Interviewer: An aspartate stands out in a run of small, uncharged residues on our target, a head decoration protein. We are pairing that protein with an antibody Fv, numbered sequentially along each chain.

The target: MNTLIKGTEAACGTDAAGASTFGSATVVRLVNNSATARLVTVIDEVGGSTTIGTFTLPGNKVEFVEKKPTEAIFAANAAVLGAKAGYTIS

The starting heavy and light chains: VH: QVQLVQSGAEVKKPGSSVKVSCKASGGTLSDLRLSWVRQAPGQGLEWMGGITTFDGTPNYAQKFQGRVTITADESSAYMELSSLRSEDTAVYYCATPDKDYGYSAFAYWGQGTLVTVSS VL: DIQMTQSPSTLSASVGDRVTITCRASQNITDNLAWYQQKPGKAPNLLIYKASDLLTGVPSRFSGSGSGTEFTLTISSLQPDDLATYYCQQHFTRRTFGQGTKVEVK

Here is the predicted structure of the unmutated complex.
């Protein structure tokens, strides 16, 4: 199974107002492009007040996050980069 | 360094609509995040809403939900305010945060666009 | 929406005075607060983000502190160039501004 990248990588915002759906992605590839562990937060919508979940992304690590298309992601620092992703199915 | 240049002043009648543009140049434009903030004469700042250019999904302050439409293309954002009233007379600013400051607060501002609503 | 309340509304002080402006949030916003300076006829300038982080190029006499619901902007020694209106703005969820504090010299 290979990862399909479906969008341009962009920095995460650092609060709900700066959060992104990453183009209504259902899978987002996140990389922490720093050595410092960073909290990642998934919320119900851009600028919303309802936290869906959080997790710590260790330095220099990659994580694939599943979410609803309308849910948005922000991180403790803009060094966390996200891209719309998926999986190849053949 | 992002530079934001806005469209010119407008005079409008009550009940009509206005569309203000904001063109960005410099910096990295692919993940530009633009917000609109207005300031009535002698009054404070009021955030209206924003949009991320690559996401295309706007968000709005509750006060303006239903009257404001924010759209964007690759380097510009547009704010349309409908059903204008005299209290909508204000300077309208576009603003954007900087990734070096975590996309938190508005580091770059346009020059402002005066919209006057008069009978 | 999160309400932001500044005090005082207007402040008069002499050159060299220590000036403190207070901003209160209606709910916990952690450190997601920014301070702006606006001079007449100009767009606002960002001074501080994340409650206490000073932007590059902002004079060191400006400082910010606080977290949760109560925040302060301090000017350690007021200068004539600091005549302006100051706004706080939360960036925790959506964005809201305080009503502003006008600082007058003398």
């Amino acid at each position: 199974m290979n990862t399909l990248i479906k969008g341009t990588e962009a920095a995460c915002g650092t609060d709900a107002a700066g959060a992104s759906t990453f183009g209504s992605a259902t899978v987002v590839r996140l990389v922490n492009n720093s050595a410092t562990a960073r909290l990642v937060t998934v919320i119900d919508e851009v600028g919303g007040s309802t936290t869906i979940g959080t997790f710590t992304l260790p330095g220099n690590k990659v994580e694939f996050v599943e979410k609803k298309p309308t849910e948005a992601i922000f991180a403790a620092n803009a060094a966390v980069l996200g891209a719309k992703a998926g999986y190849t199915i053949s | 360094q992002v530079q934001l240049v806005q469209s010119g002043a407008e005079v409008k009648k009550p009940g009509s609509s206005v569309k203000v543009s904001c063109k960005a140049s410099g910096g990295t434009l692919s993940d530009l995040r633009l917000s609109w903030v207005r300031q009535a004469p002698g009054q404070g700042l009021e955030w209206m809403g924003g949009i991320t250019t690559f996401d295309g999904t706007p968000n709005y302050a509750q006060k303006f939900q239903g009257r404001v439409t924010i759209t964007a293309d690759e380097s510009s954002a547009y704010m349309e305010l409908s059903s204008l009233r005299s209290e909508d007379t204000a300077v309208y600013y576009c603003a954007t945060p900087d990734k070096d400051y975590g996309y938190s607060a508005f580091a770059y501002w346009g020059q402002g666009t005066l919209v006057t609503v008069s009978s | 929406d999160i309400q932001m309340t500044q005090s005082p509304s207007t402040l008069s002080a002499s050159v060299g005075d220590r000036v403190t402006i207070t901003c209160r949030a209606s709910q916990n916003i952690t450190d997601n607060l920014a301070w702006y300076q606006q001079k007449p006829g100009k767009a606002p300038n960002l001074l501080i983000y994340k409650a206490s982080d000073l932007l590059t190029g902002v004079p060191s006499r400006f400082s910010g502190s606080g977290s949760g619901t109560e925040f302060t902007l301090t000017i350690s020694s007021l200068q004539p160039d600091d005549l302006a209106t100051y706004y706080c703005q939360q960036h925790f969820t959506r964005r809201t501004f305080g009503q502003g504090t006008k600082v007058e010299v003398k």

What are we judging the mutants on?

Designer: Every structure and effect here is computed from a predicted interface, and none is measured. Each mutant is built on the best design so far and compared with it. Initially that is the starting antibody, which has no reliable placement on the target.

Interviewer: What happens with heavy R33K in CDR-H1 and heavy G102V in CDR-H3?

Designer: This mutant is expected to be a weaker binder. Lysine keeps the positive charge, while valine restricts a flexible backbone. Neither design docks convincingly, so contacts cannot explain the difference.

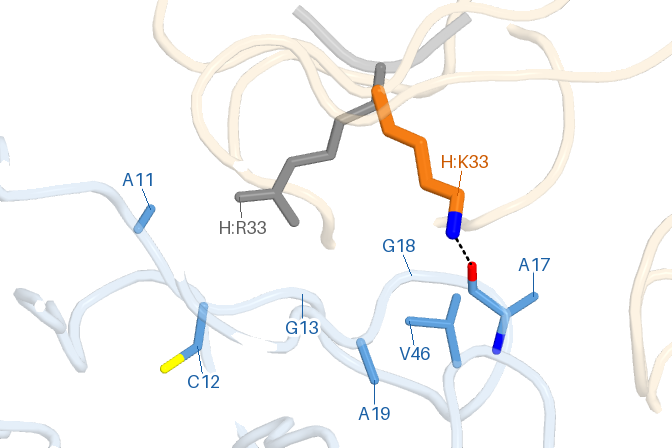
Heavy R33K near target A11, C12 and G13, with the old side chain gray, the new one orange and target residues blue, as in all close-ups. The close-ups each come from a single predicted structure, whose polar contacts are dashed; a bond that most other predictions lack is treated as absent in the text.

Interviewer: And heavy F54Y in CDR-H2 with light H91D in CDR-L3?

Designer: The prediction is a weaker binder than the start. The edits add a ring hydroxyl and a negative charge, but the placement stays uncertain, so we drop them.

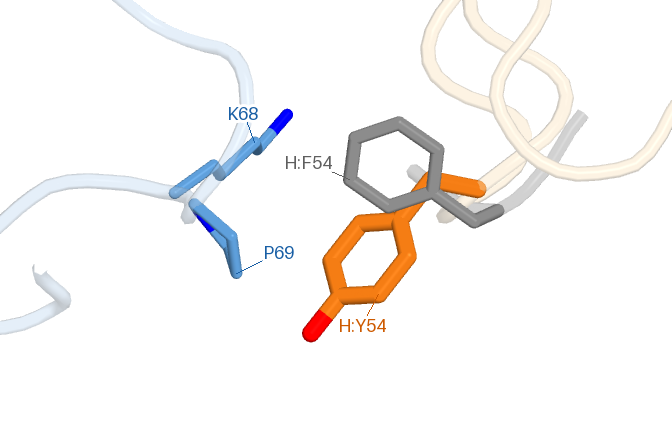
Heavy F54Y near target K68 and P69, with the old binder laid onto the new pose.

Interviewer: How about heavy R33E alone?

Designer: We expect a weaker binder. Reversing this CDR-H1 charge produces no dependable complex to interpret.

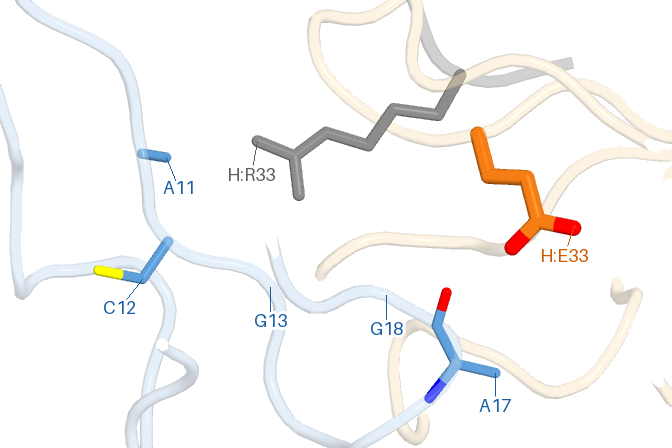
Heavy R33E near target A11, C12, G13, A17 and G18.

Interviewer: Suppose we combine heavy R33F with heavy S104R in CDR-H3.

Designer: That is also expected to be a weaker binder. One loop trades arginine for an aromatic ring and the other gains an arginine, with the docking still unresolved.

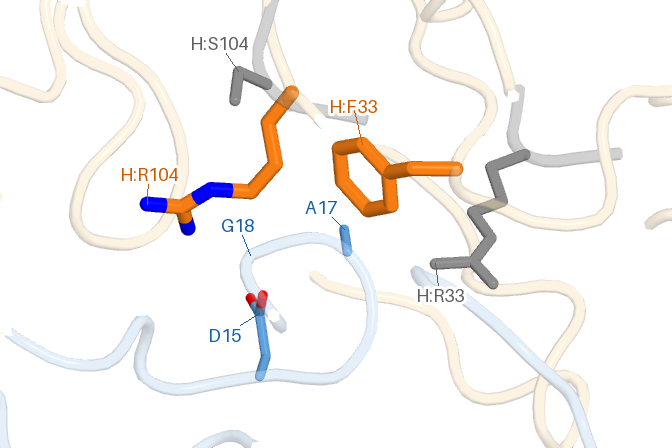
Heavy R33F and S104R near target D15, A17 and G18, with the old binder laid onto the new pose.

Interviewer: What does light R95Y do in CDR-L3?

Designer: It gives a weaker predicted binder. An aromatic side chain replaces a charged one without settling the antibody on the target, so the start remains the best design so far.

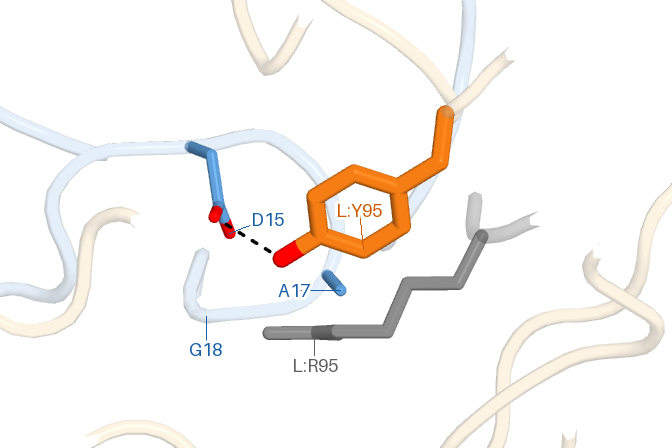
Light R95Y near target D15, A17 and G18.

Interviewer: In the same loop, what about light F92H and T93G?

Designer: Together they are expected to make a much stronger binder, and a credible complex appears. Light H92 brushes target A16 and A17, while light G93 grazes those alanines and target G47. Such faint contacts hardly explain the gain. Perhaps losing bulk and adding flexibility lets the loop approach these small residues, though neither edit is isolated. We carry both forward.

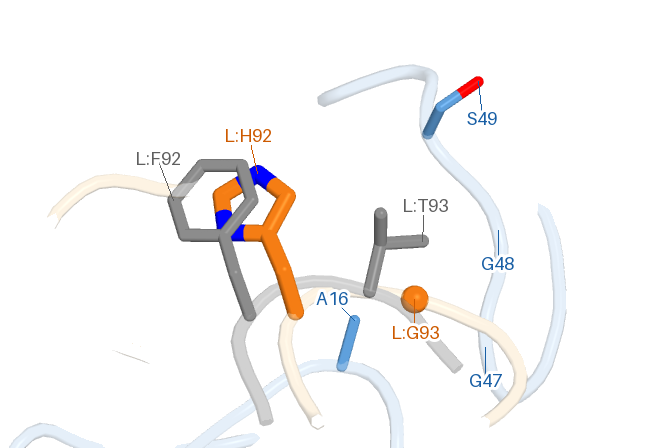
Light F92H and T93G near target A16, G47, G48 and S49.

Interviewer: From there, what comes of heavy S104M with light R95E?

Designer: A far weaker binder is expected. Before the edits, heavy S104 hydrogen-bonds to target T14 and D15, and light R95 rests against target A17. Afterward, the placement is unreliable. Methionine lacks serine's hydroxyl, and glutamate may bring an unwelcome negative charge near D15, but either could be responsible.

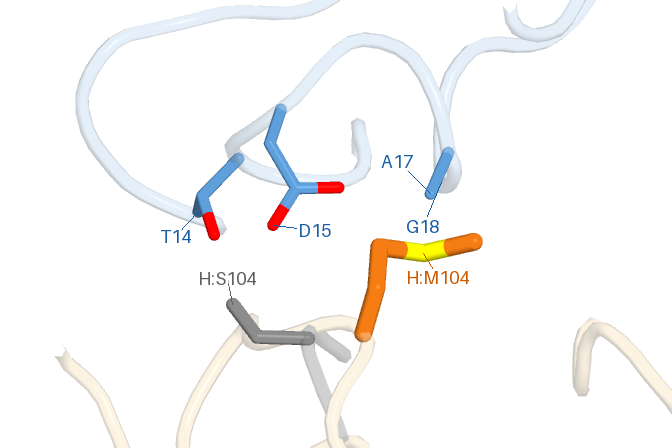
Heavy S104M near target T14, D15, A17 and G18, with the mutant laid onto the earlier design's pose.

Interviewer: What about light H91S by itself?

Designer: This one is expected to be a much stronger binder. The histidine lies against target D15 and hydrogen-bonds to it. Serine keeps a hydrogen bond to D15 and adds a backbone-to-backbone bond with target A17.

Nearby, light K50 in CDR-L2 gains a salt bridge with D15 and a hydrogen bond to target T14, while heavy S104 loses its bonds to both. I infer that the smaller side chain allows a closer fit while still serving the aspartate. This becomes the best design so far.

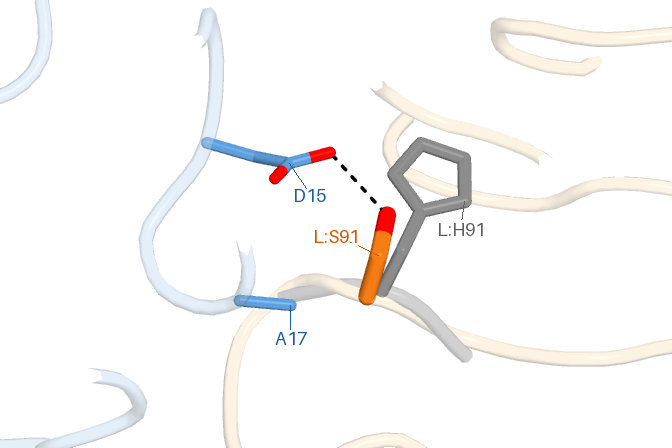
Light H91S near target D15 and A17.

Interviewer: How do heavy N59S in CDR-H2 and heavy G102Y fare?

Designer: The pair yields a weaker predicted binder. Heavy S59 sits more firmly against target V46 than the asparagine does. However, heavy G102 hydrogen-bonds through its backbone to target T14, and tyrosine gives that up to lean on target A11 and A78.

Heavy Y103 loses its contact with A78, and light K50 loses its bonds to T14. Heavy D55 gains a bond to the backbone of target G23, and heavy S104 regains D15, but these apparently do not compensate. We keep neither edit.

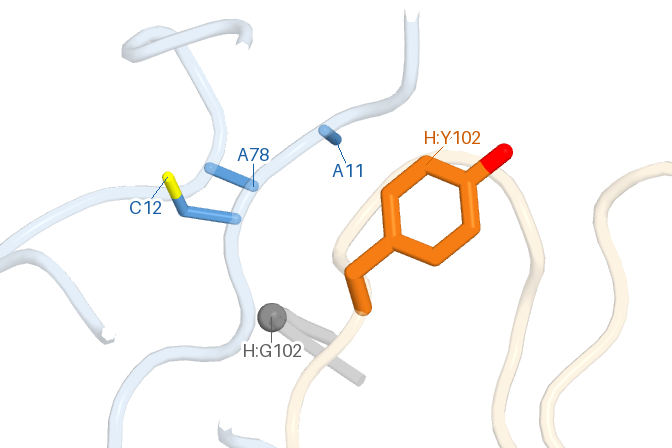
Heavy G102Y near target A11, C12 and A78, with the old binder laid onto the new pose.

Interviewer: And heavy T52V, also in CDR-H2?

Designer: Expect a weaker binder. Valine swaps threonine's hydroxyl for a methyl, and neither residue touches the target consistently. Heavy Y103 does lose its contact with target A78, so the effect may be indirect, but the contacts do not show how.

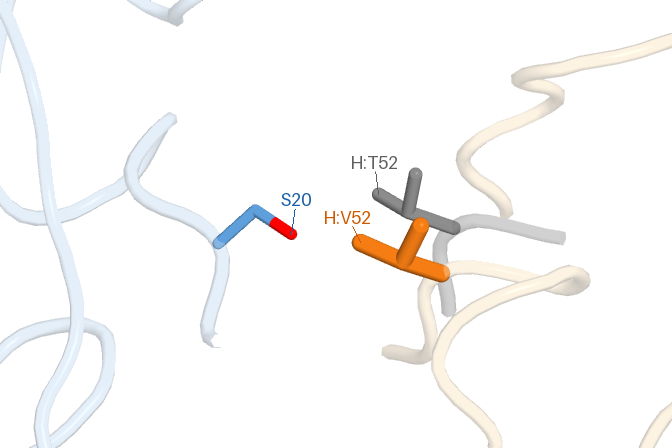
Heavy T52V near target S20.

Interviewer: What if we make light S91G?

Designer: The mutant is expected to be a far weaker binder. Serine's bonds to target D15 and A17 give way to an uncertain placement. Glycine has no hydroxyl for the aspartate and may loosen the backbone facing A17. Small size alone seems insufficient here, so serine stays.

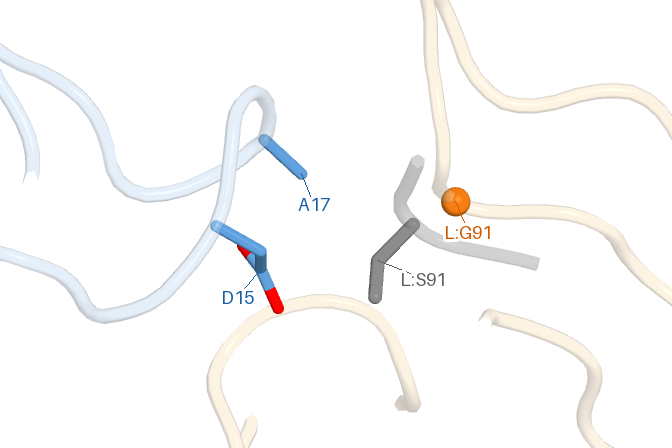
Light S91G near target D15 and A17.

Interviewer: In CDR-H3, what about heavy K99P and Y103I?

Designer: They are predicted to make a weaker binder. Heavy K99 skims target A11 and A78, whereas proline makes no consistent contact. Heavy Y103 lies against target G13 and A78, and isoleucine retains only G13, perhaps because it lacks the ring's reach.

Light K50 also loses its bonds to target T14 and its salt bridge with D15. Heavy S104 picks up D15 and the backbone of target G18, and heavy D55 picks up the backbone of G23, but the exchange looks unfavorable.

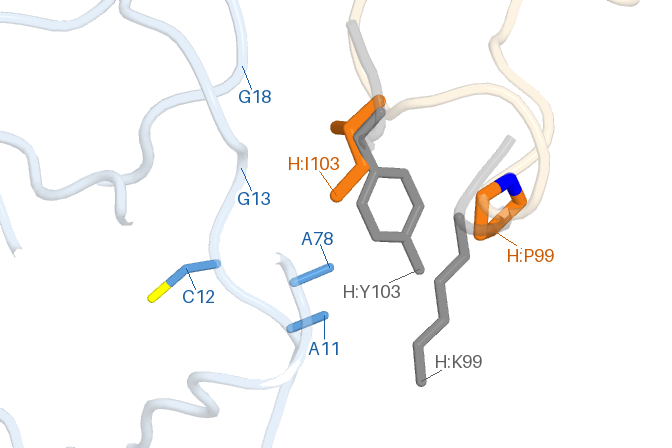
Heavy K99P and Y103I near target A11, C12, G13, G18 and A78.

Interviewer: How does heavy Y103H go with light R94P in CDR-L3?

Designer: The expected result is a much weaker binder. Histidine only grazes target T14, giving up tyrosine's contacts with G13 and A78. Light R94 forms a salt bridge with target E45 and a backbone hydrogen bond with G47. Proline still touches G47 but loses both bonds, consistent with its lack of a charge and a backbone NH.

Heavy G102 and light K50 lose bonds to the T14 backbone, and heavy D55 stops resting on target T21. New hydrogen bonds from heavy R33, D55 and S104 do not rescue the prediction. We cannot divide the loss between the edits.

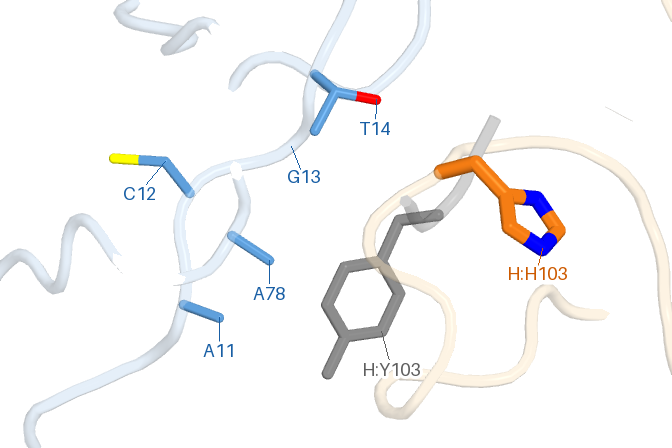
Heavy Y103H near target A11, G13, T14 and A78.

Interviewer: And light S91N together with light H92L?

Designer: That should be a far weaker binder, by the prediction. Light S91 bonds to target D15 and A17, and light H92 brushes A16 and G48, but the mutant cannot be placed reliably. Asparagine may have the wrong geometry for the aspartate, or leucine may suit the loop poorly.

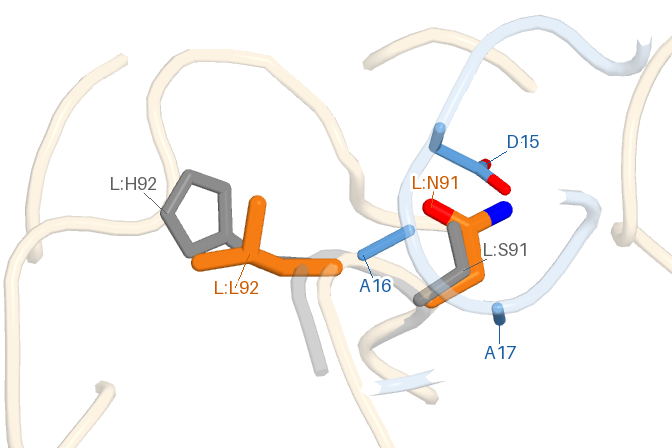
Light S91N and H92L near target D15, A16 and A17, with the mutant laid onto the earlier design's pose.

Interviewer: What happens with heavy Y101T and G102Q in CDR-H3?

Designer: This mutant is expected to be a stronger binder. Neither residue at heavy 101 has a lasting target contact. Heavy Q102 loses glycine's backbone-to-backbone bond with target T14, but its backbone still hydrogen-bonds to that threonine. It also nestles against T14 and N77 and hydrogen-bonds to target N77 and the A78 backbone.

A flexible amide seems to suit this polar patch, reaching further without abandoning T14 as tyrosine does. Y101T could contribute indirectly, so the credit belongs to the pair, and both enter the best design so far.

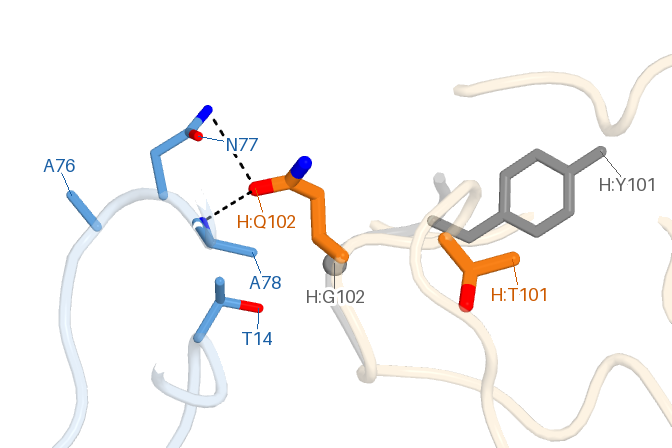
Heavy Y101T and G102Q near target T14, A76, N77 and A78.

Interviewer: What about heavy R33Y with light G93Y?

Designer: A much weaker binder is the prediction. Heavy R33 hydrogen-bonds to the backbone of target A11, while tyrosine merely brushes A17. Light Y93 replaces glycine's faint contacts with firmer ones against target G47, G48 and S49. Yet light R94 no longer rests against G47, and light K50 loses its salt bridge with D15. The added ring may displace more useful contacts, though the lost arginine could matter as much.

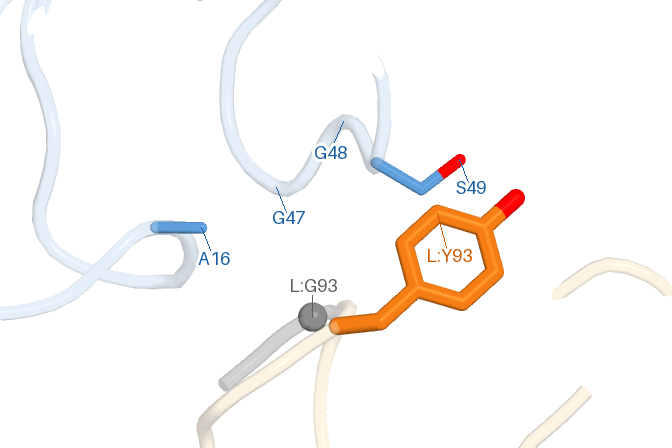
Light G93Y near target A16, G47, G48 and S49.

Interviewer: And light K50R with light S91W?

Designer: We expect a far weaker binder. Light K50 engages target T14 and D15, and light S91 engages D15 and A17, but the mutant has no trustworthy placement. Arginine preserves the charge in a different shape, and tryptophan may crowd the aspartate. Neither effect is isolated, and we discard both edits.

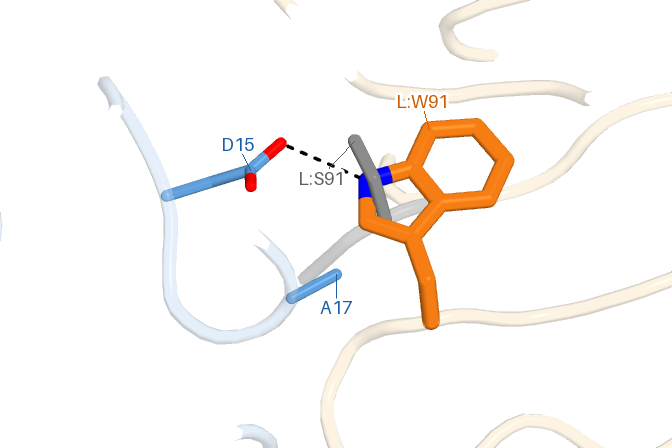
Light S91W near target D15 and A17.

Interviewer: Which design comes out best overall?

Designer: The one carrying light H91S, F92H and T93G with heavy Y101T and G102Q. It has a confidently modelled interface and is expected to be a much stronger binder than the start.

Its sequences: VH: QVQLVQSGAEVKKPGSSVKVSCKASGGTLSDLRLSWVRQAPGQGLEWMGGITTFDGTPNYAQKFQGRVTITADESSAYMELSSLRSEDTAVYYCATPDKDTQYSAFAYWGQGTLVTVSS VL: DIQMTQSPSTLSASVGDRVTITCRASQNITDNLAWYQQKPGKAPNLLIYKASDLLTGVPSRFSGSGSGTEFTLTISSLQPDDLATYYCQQSHGRRTFGQGTKVEVK

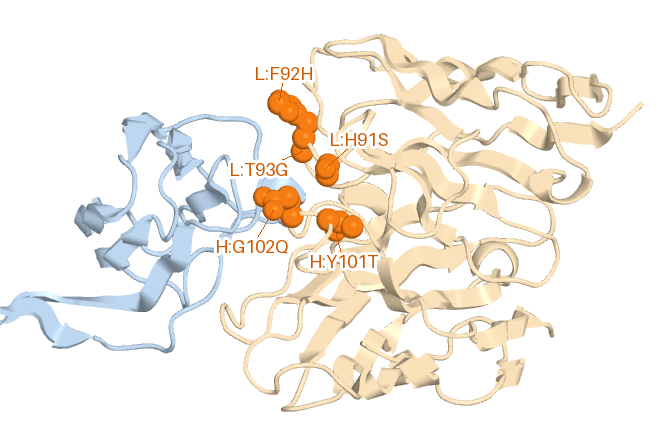
The whole final complex, with the target pale blue, the binder pale orange and side chains that differ from the start shown as orange spheres.

Interviewer: So what does this target want from a binder?

Designer: The predictions favor polar partners around target T14 and D15: a small hydroxyl at light 91, a lysine at light 50, and a flexible amide at heavy 102 that also reaches target N77 and A78. Light N32 rests against D15 as well. At light 94, they favor a positive side chain for target E45 and a backbone free to bond with G47.

Around that center, aromatic rings cover small residues, with heavy Y103 on target A11 and A78 and heavy F54 on target A10, S20 and F22. Heavy D55 bonds to target S20 and T21, and heavy R33 to the A11 backbone, while heavy N59 meets target V46 and light R95 meets A17. Several of these roles rest on the modelled structure or on paired edits.

The predictions argue against removing the hydroxyl at light 91 or heavy 52 and, less certainly, against bulk at light 91 and 93 or proline at light 94. Above all, they favor avoiding extra contacts that come at the expense of the bonds to target T14 and D15.